Scientist: The target is a metalloregulator, an ArsR/SmtB family transcription factor from Gammaproteobacteria, and the binder is a nanobody. Both chains are numbered sequentially from their first residue.

Target sequence: MNVINFYKLLSDPSRLKILLLLQQEELCVCELMHALEESQPKVSRNLSELKKGKLVIDRKSAQWVFYKLNPDLESWIKNVITETGKFNSQLTSTPLSRLDKMENRPNKF

Starting nanobody, our first baseline: QVQLQESGGGLVQAGGSLRLSCAVSGIISGFGRTYWYRQAPGKQRELVAIIRPRGSTQYADSAKGRFTISRDNTKNTVYLQMDNLKPEDTAVYYCNAHFGFEEYWGQGTQVTVSS

Folding the sequences together gives this model.
Amino acid sequence: MNVINFYKLLSDPSRLKILLLLQQEELCVCELMHALEESQPKVSRNLSELKKGKLVIDRKSAQWVFYKLNPDLESWIKNVITETGKFNSQLTSTPLSRLDKMENRPNKF
Amino acid sequence: QVQLQESGGGLVQAGGSLRLSCAVSGIISGFGRTYWYRQAPGKQRELVAIIRPRGSTQYADSAKGRFTISRDNTKNTVYLQMDNLKPEDTAVYYCNAHFGFEEYWGQGTQVTVSS
């Protein structure tokens, strides 16, 4: 991945928060909408950009599409994402609290 | 190197209780998302319970009301308290933990529930 394109993907507040939330667990669009209090078109567009940049991948499970971090990312990219989340927990603390209280989360069982 | 070790399995009569432990060793920066799975003979592995880094939990329908996942941060250990056990709970139980891009599995502990 081109390093400039990687940082351009991270420079958007919504895309960065999505990426850091997916570091915690795989999530569907509905969970990301709830966590971020953002519209489906905005979340879907940002997921599409992250997927095009190969930072995230999806999988289908029953009726749901779950997104997760691409496990095959280069080590330096993994390290940047990991350090960003570790030292900037304020970016995800409120979204994670909303997820903890979310009713009717997709059944991962 | 991070390692997970399950313990607490054994033979118990129906209606009884067991507490499984998943001890995490190695250098970690905090607790990751932790799962308990089980696999009965001839069946696929199934997810039983989840505990997330912030402490929220989720359970399979077969476990609700009978099983409790919990965590002791001072011992780096995740527990599965299993009450009112039934013969269909007989399985090998595995813990699985996620720390960022890393995923770890224990070797499993056998639980056998006799009627």

Colleague: Everything I say about structure or binding is what a structure prediction model expects, computed rather than measured, and real binding may differ.

Scientist: First trial: Arg52Asn, in CDR2. In the baseline, the binder's Arg52 lies against the target's Glu25 and forms a salt bridge with it, though the target's positive Arg105 and Lys108 are also close. Does Arg52Asn leave binding intact?

Colleague: No, it is predicted to impair binding, so the starting design remains the baseline. Asn52 makes only slight contact with Glu25, Asp100 and Arg105. The binder's Arg33 picks up a salt bridge with Glu25, but that doesn't make up the difference. A likely reason is that asparagine is shorter and uncharged, so it can't replace arginine's pairing with Glu25.

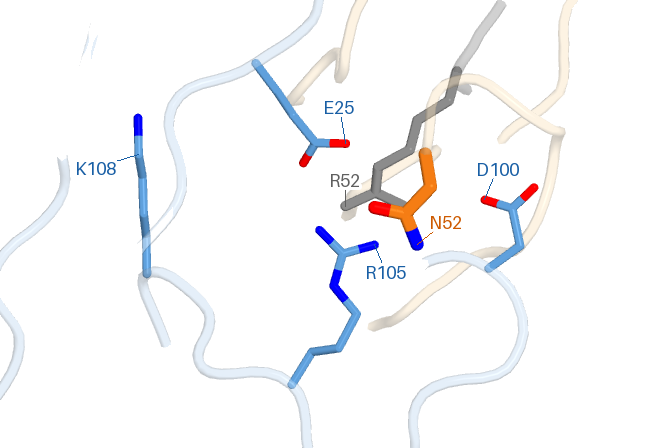
Close-up of Arg52Asn, with the old side chain in gray, the new one in orange and the target's Glu25, Asp100, Arg105 and Lys108 in blue. Only one of the repeated predictions is pictured each time, with dashes for its possible hydrogen bonds; the discussion ignores those that don't recur across predictions.

Scientist: Next is Phe101Asn, in CDR3. The binder's Phe101 sits against the target's Leu69, Leu73, Lys78 and Ile81. I'm deciding whether to order this variant. Does it bind the target better or worse than the baseline?

Colleague: Worse; binding is predicted to drop, and the baseline is unchanged. Asn101 gains a hydrogen bond to the target's Thr82 but loses the packing against those four residues. Presumably a small polar side chain is a poor match for a largely greasy patch, and one hydrogen bond doesn't compensate.

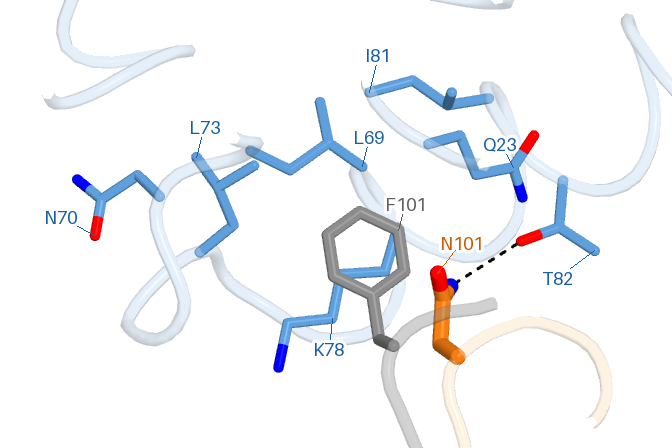
Close-up of Phe101Asn with target residues including Leu69, Leu73, Lys78, Ile81 and Thr82.

Scientist: The next trial combines two mutations, Arg52Lys and Phe101Ile. Arg52 still has its salt bridge with Glu25, and Phe101 still has its greasy patch. Can you tell me, please, whether binding to the target gets worse or better with this double variant?

Colleague: Worse, most likely, and by a large margin. The baseline stays as it was. The model doesn't settle on a reliable placement for this variant, so there are no new contacts to interpret. Both replacements look conservative, one keeping the positive charge and the other staying nonpolar. Because they were made together, the loss can't be assigned to either.

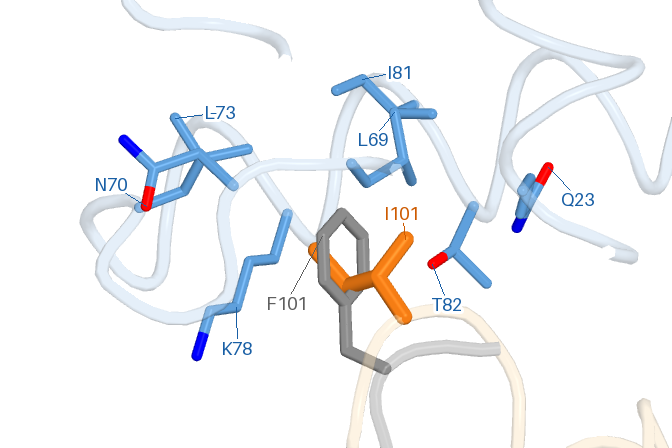
Close-up of Phe101Ile with target residues including Leu69, Leu73, Lys78 and Ile81.

Scientist: Now Phe101Arg alone, replacing the same aromatic ring against Leu69, Leu73, Lys78 and Ile81. Is this a worse binder after the mutation than the baseline is?

Colleague: Yes, it is predicted to bind far worse, and the baseline holds. Again the model offers no trustworthy position for the new side chain. The likely problem is charge: arginine would bring a positive group to a patch that is mostly nonpolar and already contains the target's Lys78.

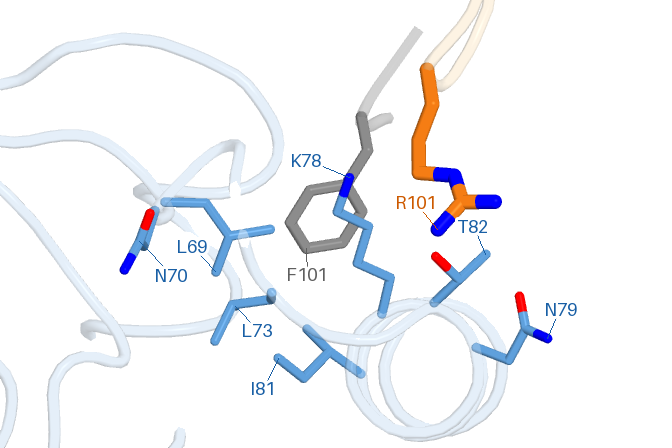
Close-up of Phe101Arg with target residues including Leu69, Leu73, Lys78 and Ile81.

Scientist: What about Phe101Tyr? It keeps an aromatic ring where Phe101 meets those same four residues. Would it be preferred over the baseline for engaging the target?

Colleague: No, the baseline is predicted to bind better, so it stays. The binding mode is uncertain here too, which leaves no dependable contacts to compare. Tyrosine differs from phenylalanine only by a hydroxyl, so my inference is that this added polar group is unwelcome against the greasy patch.

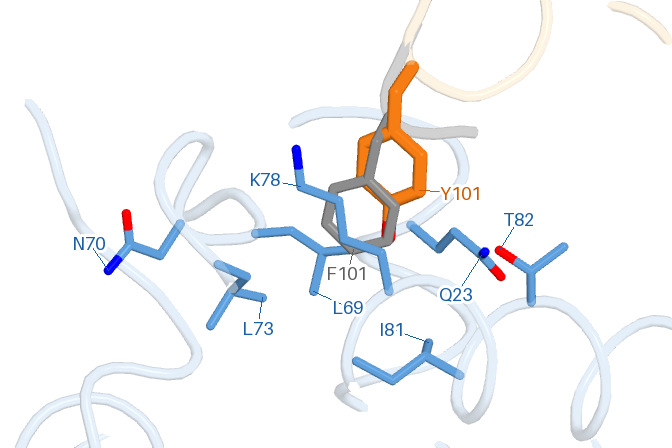
Close-up of Phe101Tyr with target residues including Leu69, Leu73, Lys78 and Ile81.

Scientist: Moving to CDR1, the mutation is Arg33Thr. The binder's Arg33 uses its side chain to hydrogen-bond to the backbone of the target's Gln24, and it also rests against Glu25. Is binding impaired by Arg33Thr?

Colleague: Not at all; it's predicted to be enhanced. Arg33Thr is carried forward, and the new baseline has Thr33. The threonine side chain still hydrogen-bonds to Gln24's backbone, and a backbone-to-backbone hydrogen bond with Gln24 joins it. Nearby, the binder's Arg52 now reaches Arg105, Pro53 rests on Gln24, and His98 hydrogen-bonds to the backbone of Leu22. Perhaps the smaller side chain lets the neighboring residues sit closer.

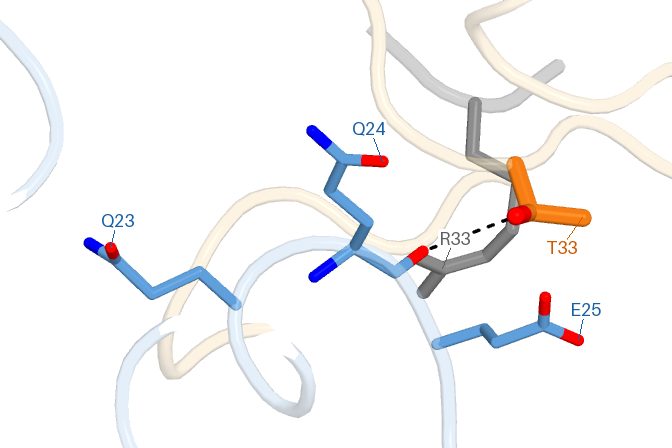
Close-up of Arg33Thr with the target's Gln23, Gln24 and Glu25.

Scientist: Also in CDR1, Tyr35Arg. In the baseline, Tyr35 makes only light contact with the target's Glu25 and Lys108. Does Tyr35Arg leave binding intact?

Colleague: Yes, it's predicted to be essentially untouched. The mutation isn't carried forward. Arg35 still touches Glu25 lightly but no longer reaches Lys108. With so little contact before or after, a small effect is unsurprising.

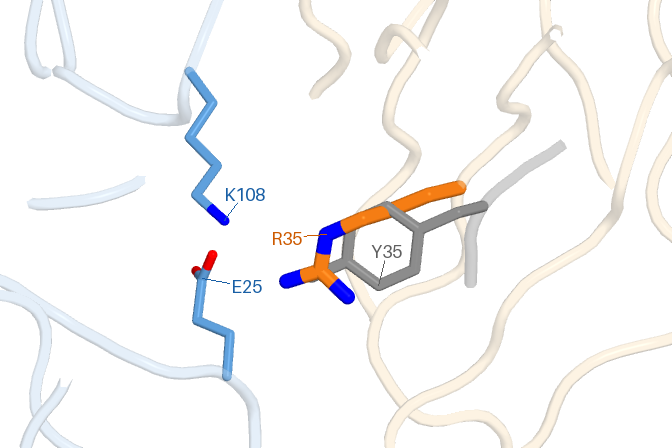
Close-up of Tyr35Arg with the target's Glu25 and Lys108.

Scientist: Another pair: Gly32Phe in CDR1 and Gly100Leu in CDR3. Gly32 grazes the target's Gln24, while Gly100 shares a backbone-to-backbone hydrogen bond with Gln23. I'm deciding whether to order this variant. Does it bind better or worse than the baseline?

Colleague: Neither; it's predicted to be about the same, and the baseline keeps both glycines. Phe32 has no lasting contact with the target. Leu100 keeps the backbone hydrogen bond and adds packing on Gln23 and Thr82, while the binder's His98 loses its packing on Gln24. That gain and loss may offset each other, but the pair doesn't show what either mutation does alone.

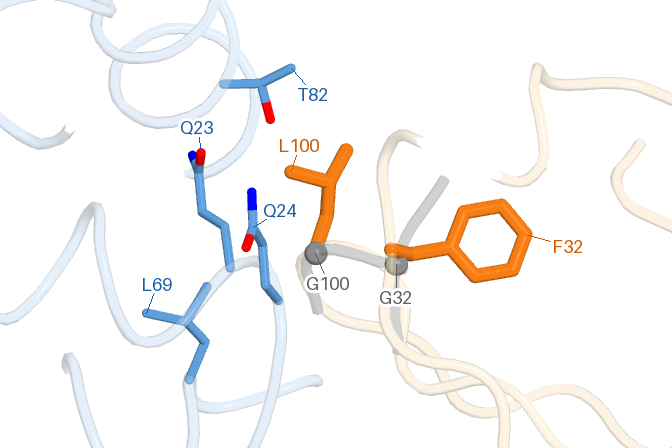
Close-up of Gly32Phe and Gly100Leu with the target's Gln23, Gln24, Leu69 and Thr82.

Scientist: Next, Arg54Tyr in CDR2 together with His98Asn in CDR3. Arg54 lies on the target's Leu96 and Asp100 and forms a salt bridge with Asp100. His98 hydrogen-bonds to Leu22's backbone and packs against Gln24 and Glu25. Can you tell me, please, whether binding gets worse or better?

Colleague: Most likely neither, so the baseline is kept. Tyr54 covers Leu96, Ser97 and Asp100, and its backbone hydrogen-bonds to Asp100, as do the backbones of Gly55 and Ser56. In exchange, Asn98 touches Gln23 and Gln24 only lightly, and the binder's Glu102 loses a salt bridge with Lys78. Contacts are both won and lost, and the two mutations can't be separated.

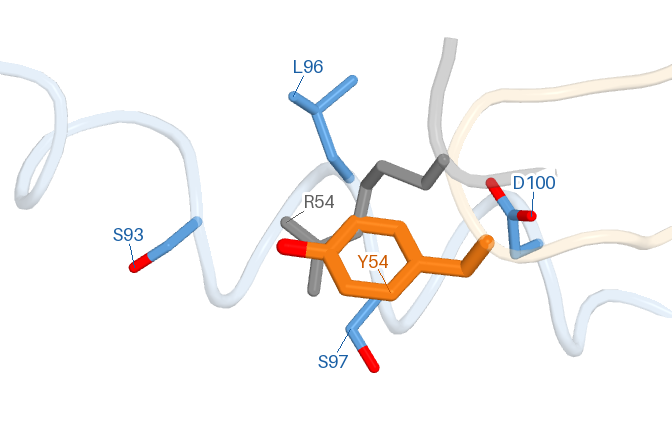
Close-up of Arg54Tyr with the target's Ser93, Leu96, Ser97 and Asp100.

Scientist: Back to position 52, with Arg52Val. In the current baseline, Arg52 packs against Glu25 and Arg105 and keeps its salt bridge with Glu25. Is this a worse binder after Arg52Val than the baseline is?

Colleague: No, it's predicted to bind about the same. Arg52 stays in the baseline. Val52 still packs on Glu25 without the salt bridge, and the binder's Gln58 gains hydrogen bonds to the backbones of Pro106 and Lys108. Asparagine, which did worse in the original baseline, nearly lost its contact with Glu25. Keeping that packing may therefore matter as much as keeping the charge, though the two baselines differ at position 33.

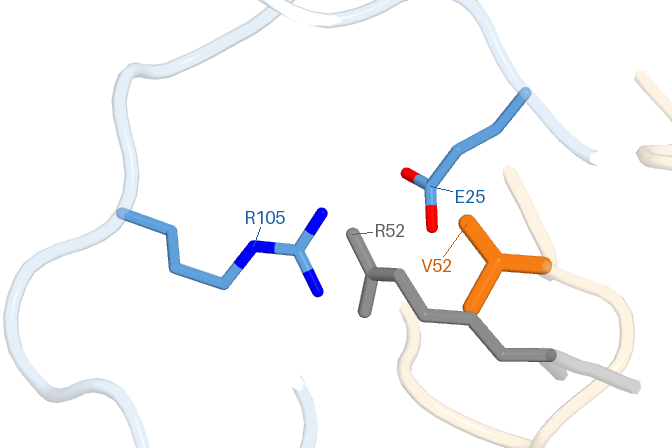
Close-up of Arg52Val with the target's Glu25 and Arg105.

Scientist: The next trial pairs Thr33Ala with Phe101Thr. Thr33 makes both a side-chain and a backbone hydrogen bond to Gln24's backbone, and Phe101 covers Leu69, Leu73, Lys78 and Ile81. Would this variant be preferred over the baseline for engaging the target?

Colleague: No, the baseline is predicted to bind better, and it stays. Ala33 keeps the backbone hydrogen bond but has no side-chain group to make the other one. Thr101 still meets Leu69, Lys78 and Ile81 but loses Leu73. His98 also gives up its contacts with Leu22, Gln24 and Glu25. Either mutation could contribute, and the trial doesn't say how much.

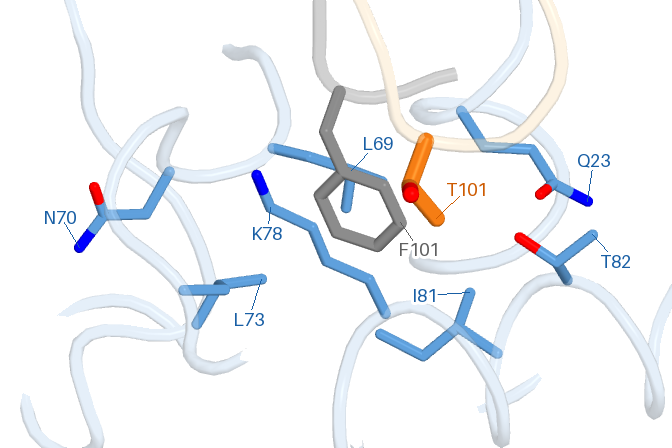
Close-up of Phe101Thr with target residues including Leu69, Leu73, Lys78 and Ile81.

Scientist: Now Arg54Gly, which removes the whole side chain that packs on Leu96 and Asp100 and salt-bridges to Asp100. Is binding impaired by Arg54Gly?

Colleague: No, it's predicted to be preserved, with no real change in either direction. The baseline keeps Arg54. Gly54 just grazes Asp100, and contacts from Pro53 and His98 disappear, while Ser56 gains a backbone hydrogen bond to Asp100. The inference is that Arg54's salt bridge adds little to the predicted binding.

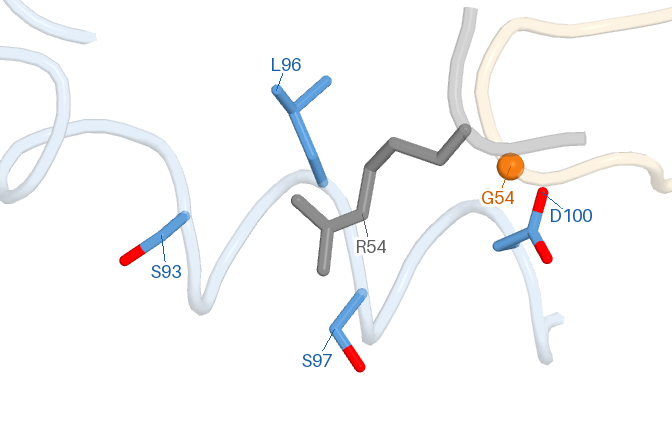
Close-up of Arg54Gly with the target's Ser93, Leu96, Ser97 and Asp100.

Scientist: In CDR3, Phe99Tyr. Phe99 makes slight contact with the target's Gln23. Does Phe99Tyr leave binding intact?

Colleague: Yes, binding is predicted to be essentially untouched, and Phe99 stays in the baseline. Tyr99 has the same slight contact with Gln23. The added hydroxyl finds no new partner on the target, which fits the flat result.

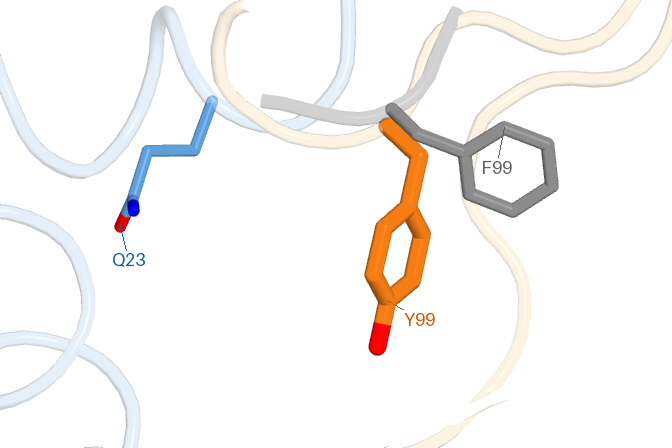
Close-up of Phe99Tyr with the target's Gln23.

Scientist: Position 54 again, this time Arg54Leu. Arg54 still has its salt bridge with Asp100 and its packing on Leu96 and Asp100. I'm deciding whether to order this variant. Does it bind better or worse than the baseline?

Colleague: Better; binding is predicted to improve. Arg54Leu joins Arg33Thr in the new baseline. Leu54 gives up the salt bridge but packs on Leu96, Ser97 and Asp100, and Ser56 adds a backbone hydrogen bond to Asp100. A nonpolar side chain probably suits Leu96 better than a charged one does.

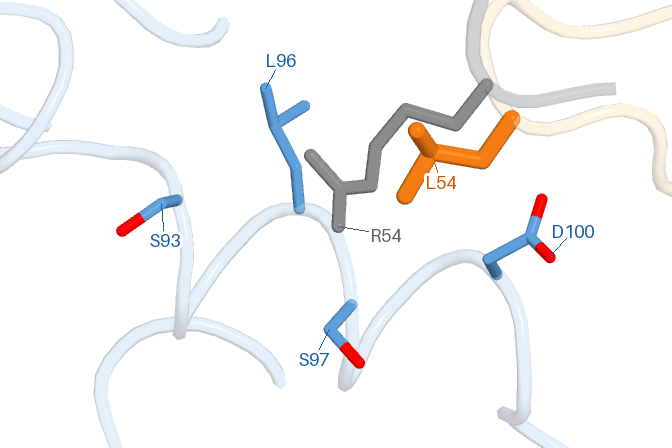
Close-up of Arg54Leu with the target's Ser93, Leu96, Ser97 and Asp100.

Scientist: Next, Tyr35Leu with Ser56Met. Tyr35 just brushes Glu25. Ser56, in CDR2, packs on Asp100 and hydrogen-bonds to it through both backbone and side chain. Can you tell me, please, whether binding gets worse or better?

Colleague: Worse, most likely, and by a wide margin. The baseline is unchanged. Leu35 loses touch with the target, and Met56 has only marginal contact with Asp100 and Arg105. His98's contacts with Leu22, Gln24 and Glu25 go as well. Methionine can't hydrogen-bond through its side chain as serine does, which may be part of the cause, but the two mutations weren't tested apart.

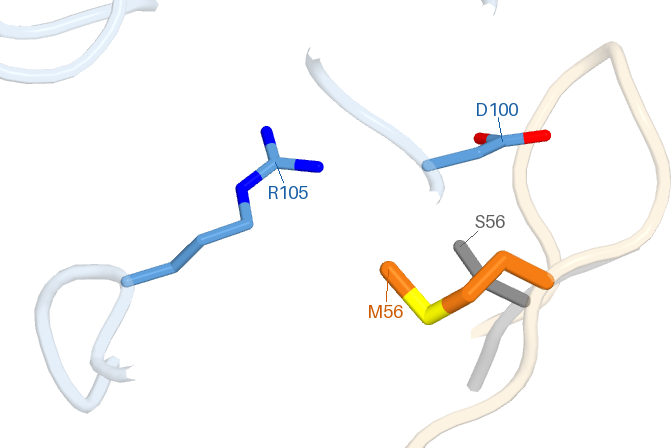
Close-up of Ser56Met with the target's Asp100 and Arg105.

Scientist: Another pair: Phe31Arg in CDR1 and Phe99Trp in CDR3. Phe31 lightly touches Gln24, and Phe99 lightly touches Gln23. Is this a worse binder after the two mutations than the baseline is?

Colleague: No, it's predicted to bind better, and both mutations enter the baseline. Trp99 now packs on Gln23, Thr82 and Lys86, while Arg31 makes slight contact with Gln24 and Lys86. A few contacts elsewhere are lost, including Thr33's backbone hydrogen bond with Gln24. Tryptophan's larger aromatic surface is a plausible source of the gain, but Phe31Arg can't be ruled in or out.

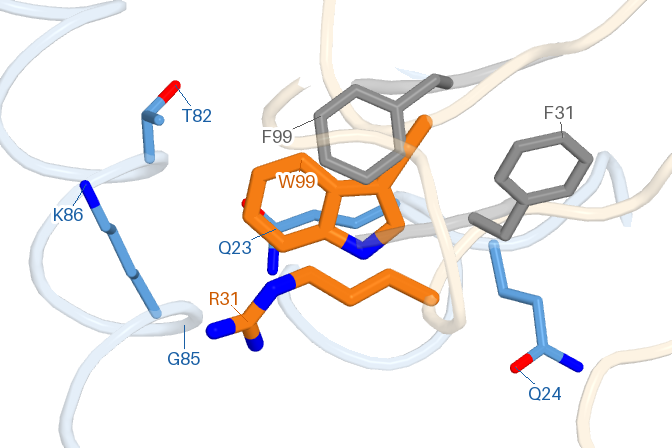
Close-up of Phe31Arg and Phe99Trp with the target's Gln23, Gln24, Thr82, Gly85 and Lys86.

Scientist: Then Gly32Tyr, in CDR1. In this baseline, Gly32 has no lasting contact with the target. Would Gly32Tyr be preferred over the baseline for engaging the target?

Colleague: Yes, it's predicted to bind better, and it is carried forward. Tyr32 doesn't touch the target either. The changes are elsewhere: Gln58 hydrogen-bonds to Arg105's backbone, and Trp99 also packs on Gly85. Any benefit would have to be indirect, and the contacts don't show how it arises.

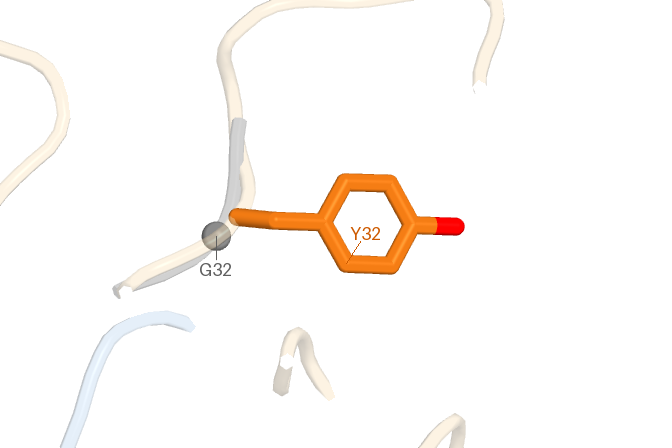
Close-up of Gly32Tyr, with no target residue close enough to be drawn.

Scientist: Which design is the best overall, and what does it look like?

Colleague: It's the one with Phe31Arg, Gly32Tyr, Arg33Thr, Arg54Leu and Phe99Trp, and it's predicted to bind far better than the starting design.

Final nanobody: QVQLQESGGGLVQAGGSLRLSCAVSGIISGRYTTYWYRQAPGKQRELVAIIRPLGSTQYADSAKGRFTISRDNTKNTVYLQMDNLKPEDTAVYYCNAHWGFEEYWGQGTQVTVSS

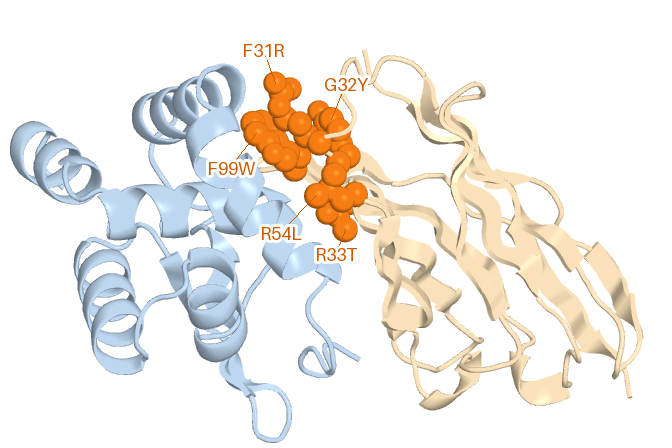
The whole final complex, with the target in pale blue, the binder in pale orange and the side chains that differ from the start as orange spheres.

Scientist: So what does this target want from a binder?

Colleague: The predictions favor phenylalanine at position 101, against Leu69, Leu73, Lys78 and Ile81. Every replacement tried there ranked lower, though isoleucine and threonine came with second mutations. Avoid polar or charged groups at that spot.

At position 54, they favor a nonpolar side chain beside Leu96. Leucine helped, while glycine, and tyrosine in a pair, made little difference.

At position 33, small threonine beats arginine and keeps a side-chain hydrogen bond to Gln24's backbone. At position 52, the side chain should stay packed on Glu25: arginine and valine manage that, asparagine doesn't.

Serine at 56 is worth keeping for its hydrogen bonds to Asp100, although the evidence against methionine is tangled up with Tyr35Leu. Tryptophan at 99 looks useful for covering Gln23, Thr82, Gly85 and Lys86, with the doubt that it arrived alongside Phe31Arg. Tyrosine at 32 is favored too, for reasons the contacts leave open.